Interviewer: The target is 9097_t:CDS:1, from Gigasporaceae: MTDPTLYSDKFITVTSKNLIIKNYYFPFAGSLTIPLTEIDSVDNAEDLNLWMLSMKEWGMGLSNIWFALDFTRSFLPKDKIGIVTVKNGWIRKGFSVKDVAGIDTLKSAWRDNADNQ

The starting antibody Fv, numbered sequentially along each chain, is: VH: QVQLQQSGPGLVKPSQTLSLTCGISGDSVSSSGYIWNWLRQSPSRGLEWLGRTAYIGFWLNDYAVSMKSRITINPDTSRNQFSLQLNSVTPEDTAVYYCARTDFDFLLGRMSGSDVWGRGTLVTVSS VL: QSVLTQPPSASGTPGQRVTISCSGSSSINDRYNVNWYQQVPGKPPKLLIYYNDKRASGVSDRFSGSKSGTSASLAISGLQSEDEADYYCEAMDSRNFGQVFGGGTKLTVL

Computed backbone of the complex, before any changes:
Amino acid sequence: MTDPTLYSDKFITVTSKNLIIKNYYFPFAGSLTIPLTEIDSVDNAEDLNLWMLSMKEWGMGLSNIWFALDFTRSFLPKDKIGIVTVKNGWIRKGFSVKDVAGIDTLKSAWRDNADNQ
Amino acid sequence: QVQLQQSGPGLVKPSQTLSLTCGISGDSVSSSGYIWNWLRQSPSRGLEWLGRTAYIGFWLNDYAVSMKSRITINPDTSRNQFSLQLNSVTPEDTAVYYCARTDFDFLLGRMSGSDVWGRGTLVTVSS
Amino acid sequence: QSVLTQPPSASGTPGQRVTISCSGSSSINDRYNVNWYQQVPGKPPKLLIYYNDKRASGVSDRFSGSKSGTSASLAISGLQSEDEADYYCEAMDSRNFGQVFGGGTKLTVL
Repeated sequence: MTDPTLYSDKFITVTSKNLIIKNYYFPFAGSLTIPLTEIDSVDNAEDLNLWMLSMKEWGMGLSNIWFALDFTRSFLPKDKIGIVTVKNGWIRKGFSVKDVAGIDTLKSAWRDNADNQ
Repeated sequence: QVQLQQSGPGLVKPSQTLSLTCGISGDSVSSSGYIWNWLRQSPSRGLEWLGRTAYIGFWLNDYAVSMKSRITINPDTSRNQFSLQLNSVTPEDTAVYYCARTDFDFLLGRMSGSDVWGRGTLVTVSS
Repeated sequence: QSVLTQPPSASGTPGQRVTISCSGSSSINDRYNVNWYQQVPGKPPKLLIYYNDKRASGVSDRFSGSKSGTSASLAISGLQSEDEADYYCEAMDSRNFGQVFGGGTKLTVL
């Protein structure tokens, strides 16, 4: 069994089994790896009607979302800002993508893992 | 190993503030691996979650939607405890009040179940 | 509405297997995890099962949990008189992150 990469950019990597959010932890910019089987929801900032002022370049925003580092996030369209909630999760995970296909790929891979449960 | 000791008055008059304290032994209220909860239980409402506080590099609180206007939960690191204040009580707030600890995976932001409970404090709201 | 529904009572005889169901409303989606608690009269709840099927430390393997779709179950095998208690399920509301408890099931051992 392998875990092939389905999408990768400077912010995230999506494999067949995992989401990897780069530069997540303050202050050393460690990565967060989330098994796709642990994901409860995948949305973008447009879907959630998030204000740009409620989002951070790095850290806790106004809506229980911890954002991985992106100094350019305030210039991104909302459909390039992904939000993931894990099962029983209180703290949501925010990240950027270079291409909206990153979020679409994540949703597809997540659904494939849910169907195989 | 970890124990929760509740204290506070068992009788409160209507319109006053209910105030309870939960002392922690064997762990720290500021430990990043745990969430500290208040709950209550009554025959008419069953078991109800009231709110939580946790330290995750800063303090984060969350309260039951029905209680938000009346409730405050405060950690106290110097005394290693956390408190419940419920304003403007009525007889419908009569219940056994519990404090409880929930395991929290800070890295994933995920909660498990409440694995350590206080013994409970019956609070009666009556004139 | 965010409601967890349990039967109000259940019963069995010593040695039998008993199951207690827990079902949620649409706001507690089919991927949510369920915890189970036992409460003996006069005592606080005790965690039995977390994350649907994981036993808490010190809990007998006679207790097991499972979840299928929006319905979760607690099973007690080899029923004993000391299993007579109230049993509660719990899950998190995905909209507001609050905890929701079922109404409880009183288990009687005949």

Designer: Every structure and binding outcome here is computed, and none is measured.

Interviewer: What happens with isoleucine in place of heavy-chain Met111 and leucine in place of light-chain Asn33?

Designer: The pair is predicted to boost binding, and both changes carry forward. In CDR-H3, Ile111 still rests against target Trp90 and adds backbone hydrogen bonding to target Asn88. In CDR-L1, Leu33 trades hydrogen bonds to Asn88 for packing against it and target Lys87. A closer fit around this target loop may be what helps.

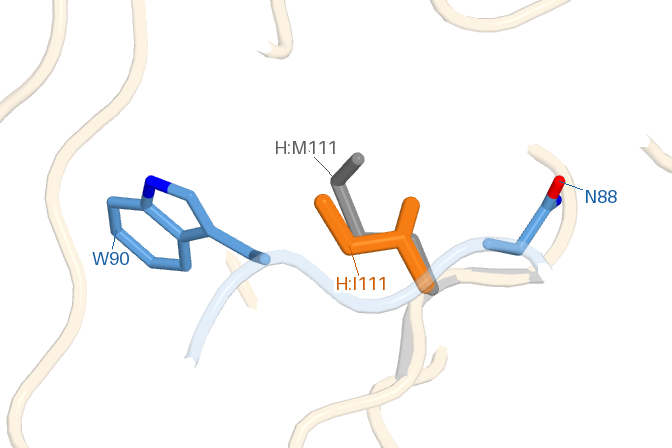
Isoleucine in place of heavy-chain Met111 beside target Asn88 and Trp90, with the old side chain gray, the new orange and the target blue. Only one of the repeated predictions is pictured each time, with dashes for its possible hydrogen bonds; the text counts only contacts that most of the models share.

Interviewer: Next come tyrosine in place of heavy-chain Phe58, leucine in place of light-chain Asn29 and tyrosine in place of light-chain Phe97.

Designer: That is a large predicted loss, with no reliable docking. Phe58 in CDR-H2 normally meets target Met60 and Trp66, and Phe97 in CDR-L3 meets target Trp90 and Arg92. Leucine cannot make Asn29's hydrogen bond to target Asp40, but the cause remains unclear.

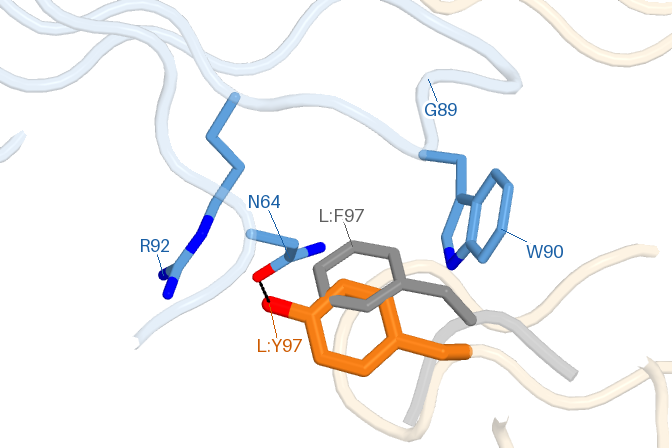
Tyrosine in place of light-chain Phe97, with target Asn64, Trp90 and Arg92.

Interviewer: And asparagine in place of heavy-chain Phe104, with tyrosine in place of heavy-chain Arg110?

Designer: The modelled interaction gets much weaker, and the placement is uncertain. These CDR-H3 changes remove a ring that touches target Trp90 and a charge that pairs with target Glu38. Either could matter.

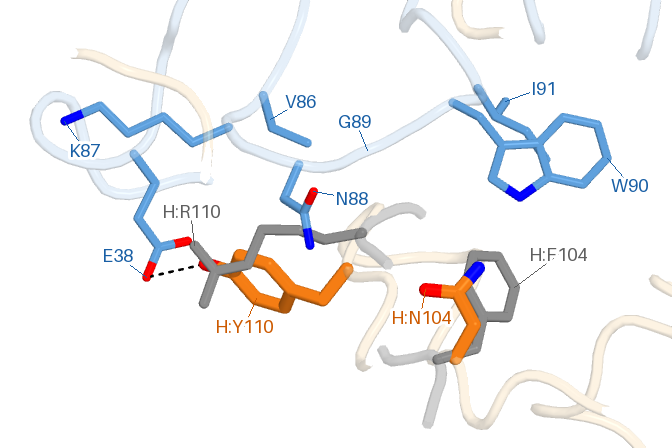
Asparagine and tyrosine in place of heavy-chain Phe104 and Arg110, with target Glu38, Asn88 and Trp90.

Interviewer: What about asparagine in place of light-chain Arg31 and isoleucine in place of light-chain Leu33?

Designer: Predicted binding is about level, so neither is kept. Asn31 in CDR-L1 gives up the salt bridge to target Asp40 but still hydrogen-bonds to it, while Ile33 packs where leucine does. That salt bridge seems dispensable here.

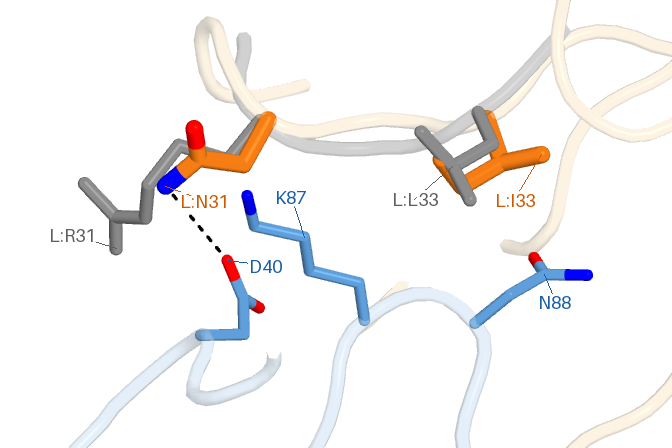
Asparagine and isoleucine in place of light-chain Arg31 and Leu33, with target Asp40, Lys87 and Asn88.

Interviewer: How do valine in place of heavy-chain Leu60 and serine in place of heavy-chain Gly109 fare?

Designer: They are predicted to diminish binding. Val60 in CDR-H2 still reaches target Trp90. Ser109 in CDR-H3 gains a hydrogen bond to target Lys93 but loses glycine's backbone bond to target Ile91. A side chain may crowd this close approach, though valine could also contribute.

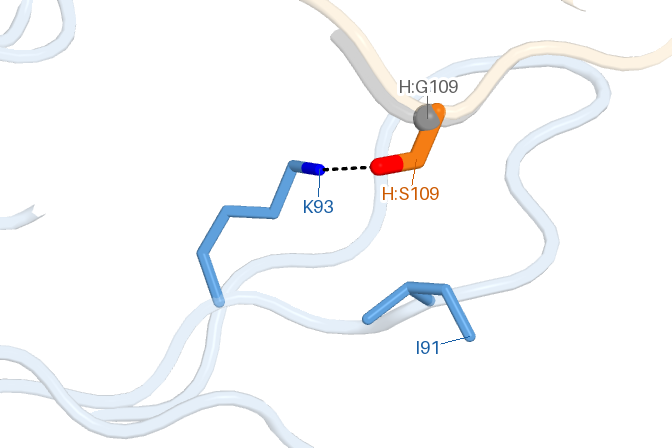
Serine in place of heavy-chain Gly109, with target Ile91 and Lys93.

Interviewer: Then asparagine in place of heavy-chain Gly33 and lysine in place of heavy-chain Arg110?

Designer: The modelled interface improves, making this the best design so far. Lys110 preserves the salt bridge to target Glu38, and Asn33 in CDR-H1 makes no lasting contact. The contacts don't explain the gain. Heavy-chain Gly109 even loses its bond to target Ile91, so that bond is apparently optional.

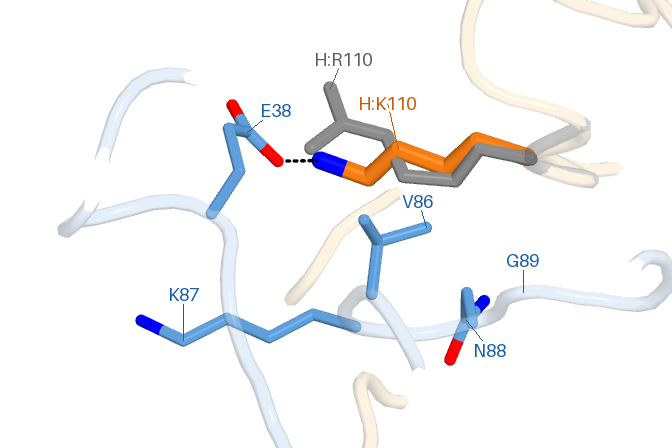
Lysine in place of heavy-chain Arg110, with target Glu38, Val86, Lys87 and Asn88.

Interviewer: In the heavy chain, what of asparagine in place of Ala54, valine in place of Leu60 and valine in place of Ile111?

Designer: This variant is predicted to bind far worse, with no trustworthy arrangement. All three original residues, from CDR-H2 and CDR-H3, touch target Trp90. Shortening two and making the other polar plausibly spoils the pocket around its ring.

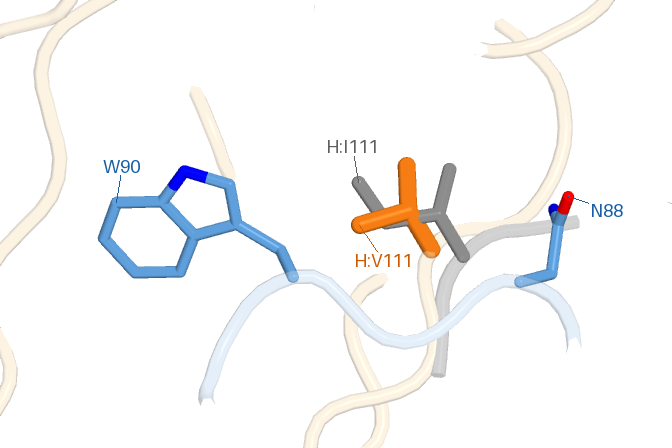
Valine in place of heavy-chain Ile111, with target Asn88 and Trp90.

Interviewer: Suppose we have isoleucine in place of heavy-chain Phe58 and proline in place of heavy-chain Gly109.

Designer: The modelled interface deteriorates sharply. Ile58 keeps target Met60 but loses target Trp66. Proline has no backbone NH to donate, and the backbone bond from position 109 to target Trp90 disappears. Heavy-chain Phe104 also leaves Trp90, and heavy-chain Leu108 releases target Lys93, suggesting a displaced CDR-H3.

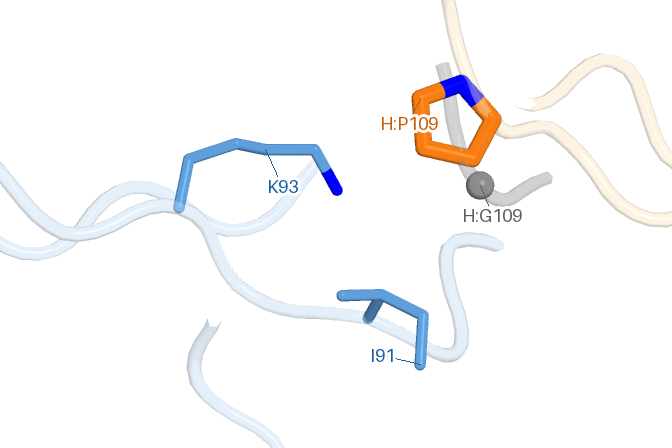
Proline in place of heavy-chain Gly109, with target Ile91 and Lys93.

Interviewer: What follows from alanine in place of light-chain Tyr32 and tyrosine in place of light-chain Phe97?

Designer: Little changes in predicted binding, and neither is adopted. Tyr32 in CDR-L1 has no stable contact to lose, and alanine only grazes target Asn88. Tyr97 exchanges packing on target Trp90 for a hydrogen bond to target Arg92. So this tyrosine alone probably doesn't account for the earlier large loss.

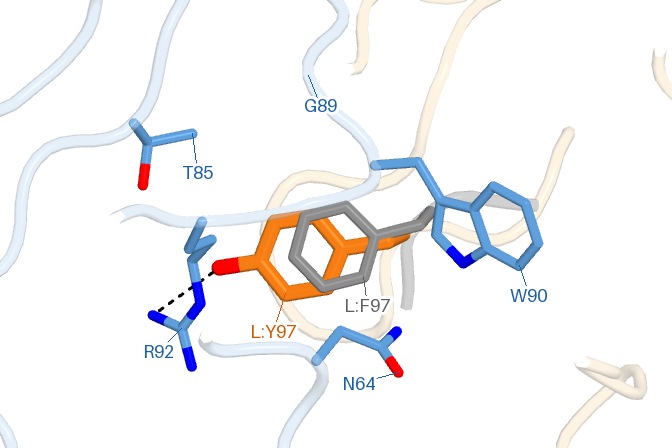
Tyrosine in place of light-chain Phe97, with target Trp90 and Arg92.

Interviewer: And lysine in place of heavy-chain Leu108, with serine in place of light-chain Leu33?

Designer: A steep predicted loss results. Lys108 retains the backbone bond to target Lys93, but may bring like charges together. Ser33 replaces packing on target Asn88 with a hydrogen bond, and light-chain Arg31 loses its salt bridge to target Asp40. Either change could be responsible.

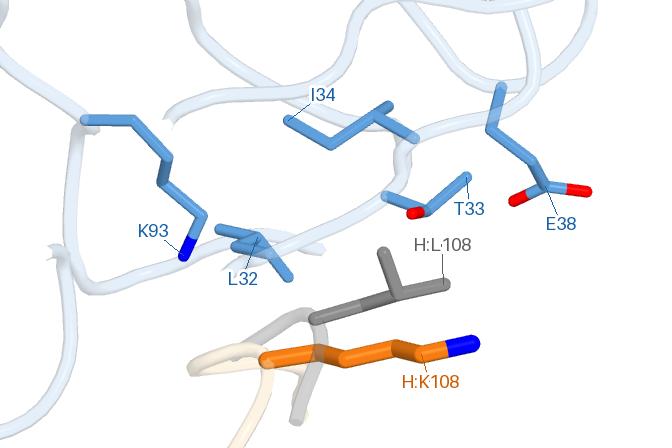
Lysine in place of heavy-chain Leu108, with target Ile34, Glu38 and Lys93.

Interviewer: Now take leucine in place of heavy-chain Ile56, alanine in place of light-chain Tyr32 and arginine in place of light-chain Ser94.

Designer: The modelled interaction gets stronger, and all three join the best design so far. Leu56 in CDR-H2 settles against target Ile91, which isoleucine only brushes. Arg94 in CDR-L3 reaches target Asp40 with a new salt bridge, while Ala32 stays clear of the target. The added hydrophobic contact and charge pairing are both plausible contributors.

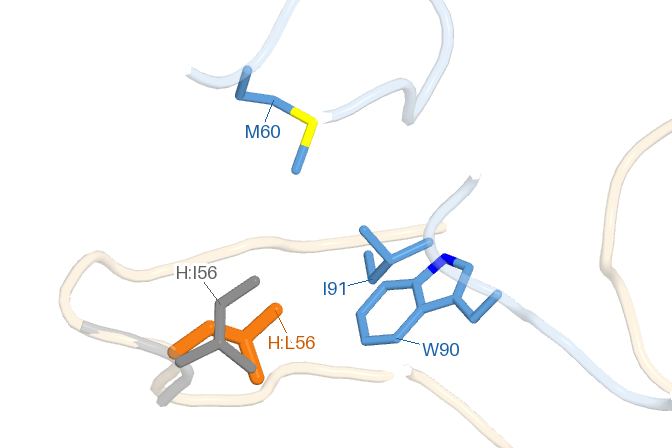
Leucine in place of heavy-chain Ile56, with target Met60, Trp90 and Ile91.

Interviewer: What about phenylalanine in place of heavy-chain Asn61, tyrosine in place of light-chain Arg31 and threonine in place of light-chain Leu33?

Designer: That combination is predicted to bind worse. Tyr31 still touches target Asp40 but makes no polar bond to it, unlike arginine or asparagine, and loses target Lys87 and Trp110. Thr33 hydrogen-bonds to target Asn88 but also loses Lys87. Position 61 in CDR-H2 hardly meets the target either way, so I suspect the light-chain changes.

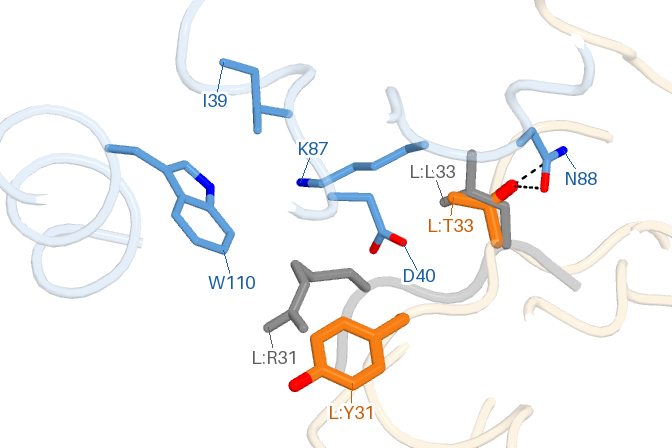
Tyrosine and threonine in place of light-chain Arg31 and Leu33, with target Asp40, Lys87, Asn88 and Trp110.

Interviewer: How about tryptophan in place of heavy-chain Phe58 and histidine in place of light-chain Leu33?

Designer: They are predicted to diminish binding greatly. Trp58, despite its size, loses target Trp66. His33 keeps its packing and gains a backbone hydrogen bond with target Asn88, but nearby light-chain Arg31 loses its bond to the backbone of target Asp40. The bulkier rings may fit poorly.

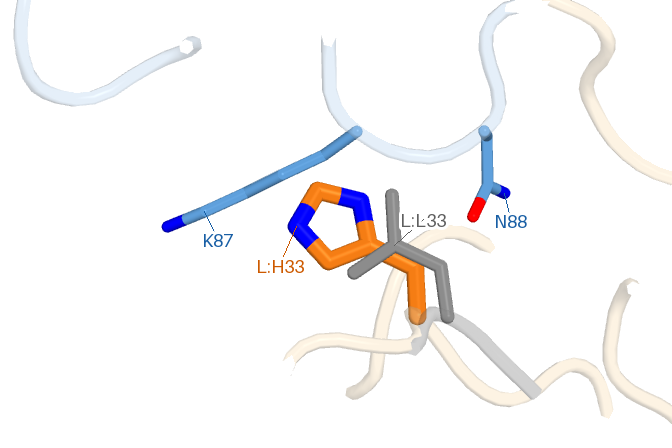
Histidine in place of light-chain Leu33, with target Lys87 and Asn88.

Interviewer: And glutamate in place of heavy-chain Leu56, with proline in place of heavy-chain Leu60?

Designer: The modelled interface deteriorates. Charged Glu56 abandons the hydrophobic target Ile91, and Pro60 shifts from target Trp90 to target Met60. Heavy-chain Trp59 moves into contact with all three, so CDR-H2 appears to rearrange without making up the loss.

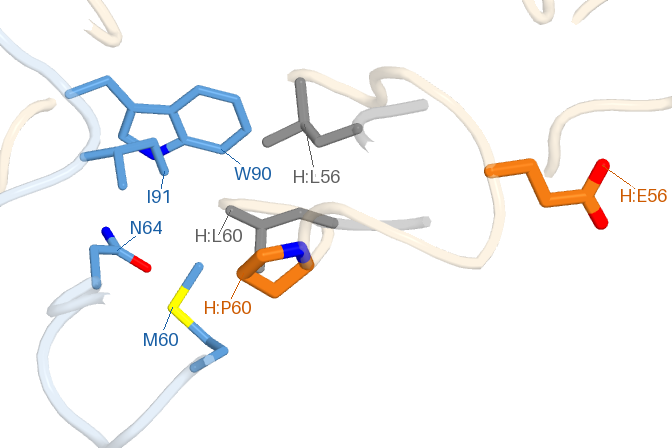
Glutamate and proline in place of heavy-chain Leu56 and Leu60, with target Met60, Trp90 and Ile91.

Interviewer: What happens with tyrosine in place of heavy-chain Arg52 and arginine in place of heavy-chain Lys110?

Designer: The variant is predicted to bind much worse, and its position on the target is unresolved. Arg110 pairs with target Glu38 in earlier designs, so suspicion falls on Tyr52 in CDR-H2. Its rigid ring may not fit where the flexible arginine lies against target Trp90.

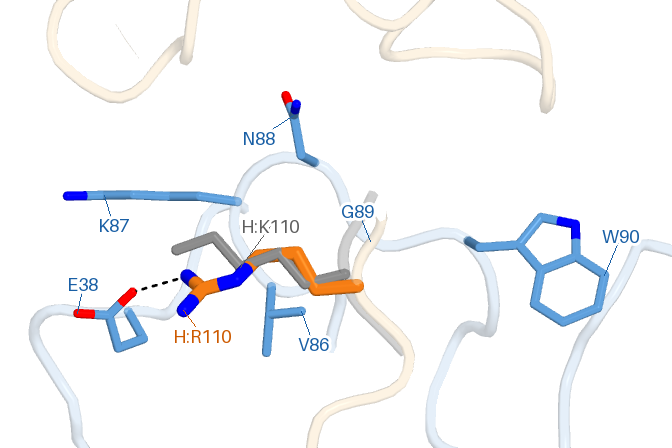
Arginine in place of heavy-chain Lys110, with target Glu38, Lys87 and Asn88.

Interviewer: Consider isoleucine in place of heavy-chain Leu107 and aspartate in place of heavy-chain Ile111.

Designer: That gives a predicted loss. Ile107 in CDR-H3 keeps its backbone bond to target Tyr25 but stops packing against it. Asp111 hydrogen-bonds to target Trp90 instead of packing, while heavy-chain Asp62, Phe104 and Gly109 lose interactions with that residue. A charge probably suits this largely nonpolar pocket poorly.

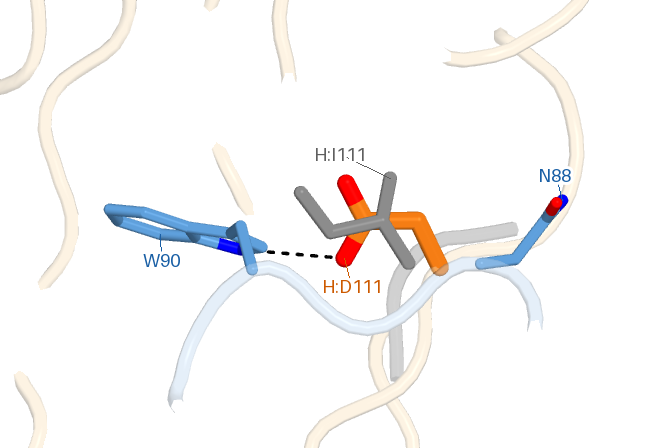
Aspartate in place of heavy-chain Ile111, with target Asn88 and Trp90.

Interviewer: Which design is best overall?

Designer: The one with heavy-chain Asn33, Leu56, Lys110 and Ile111, and light-chain Ala32, Leu33 and Arg94. It is predicted to bind far better than the start, with a confidently modelled interface: VH: QVQLQQSGPGLVKPSQTLSLTCGISGDSVSSSNYIWNWLRQSPSRGLEWLGRTAYLGFWLNDYAVSMKSRITINPDTSRNQFSLQLNSVTPEDTAVYYCARTDFDFLLGKISGSDVWGRGTLVTVSS VL: QSVLTQPPSASGTPGQRVTISCSGSSSINDRALVNWYQQVPGKPPKLLIYYNDKRASGVSDRFSGSKSGTSASLAISGLQSEDEADYYCEAMDRRNFGQVFGGGTKLTVL

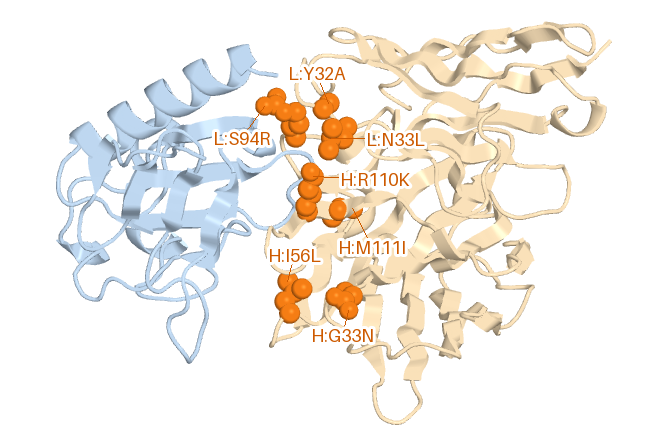
The final complex, with the target pale blue, the binder pale orange and side chains that differ from the start as orange spheres.

Interviewer: So what does this target want from a binder?

Designer: The predictions favor enclosing target Trp90 with heavy-chain Ile35, Ala54, Leu60, Phe104 and Ile111, alongside Arg52 and a hydrogen bond from framework Asp62. Heavy-chain Gly109 and Ile111 hold the same target loop through their backbones.

Around that core, they favor heavy-chain Phe58 against target Met60 and Trp66, heavy-chain Leu56 against target Ile91, heavy-chain Leu107 against target Tyr25, and leucine or isoleucine at light-chain 33 against target Lys87 and Asn88. Positive side chains suit the acidic spots: heavy-chain Lys110 for target Glu38, and light-chain Arg31 and Arg94 for target Asp40.

They disfavor new polar groups in the Trp90 pocket, side chains at heavy-chain 109, charges at heavy-chain 56 or 108, and replacing heavy-chain Phe58. Because the changes come in groups, each preference for a single position is an inference.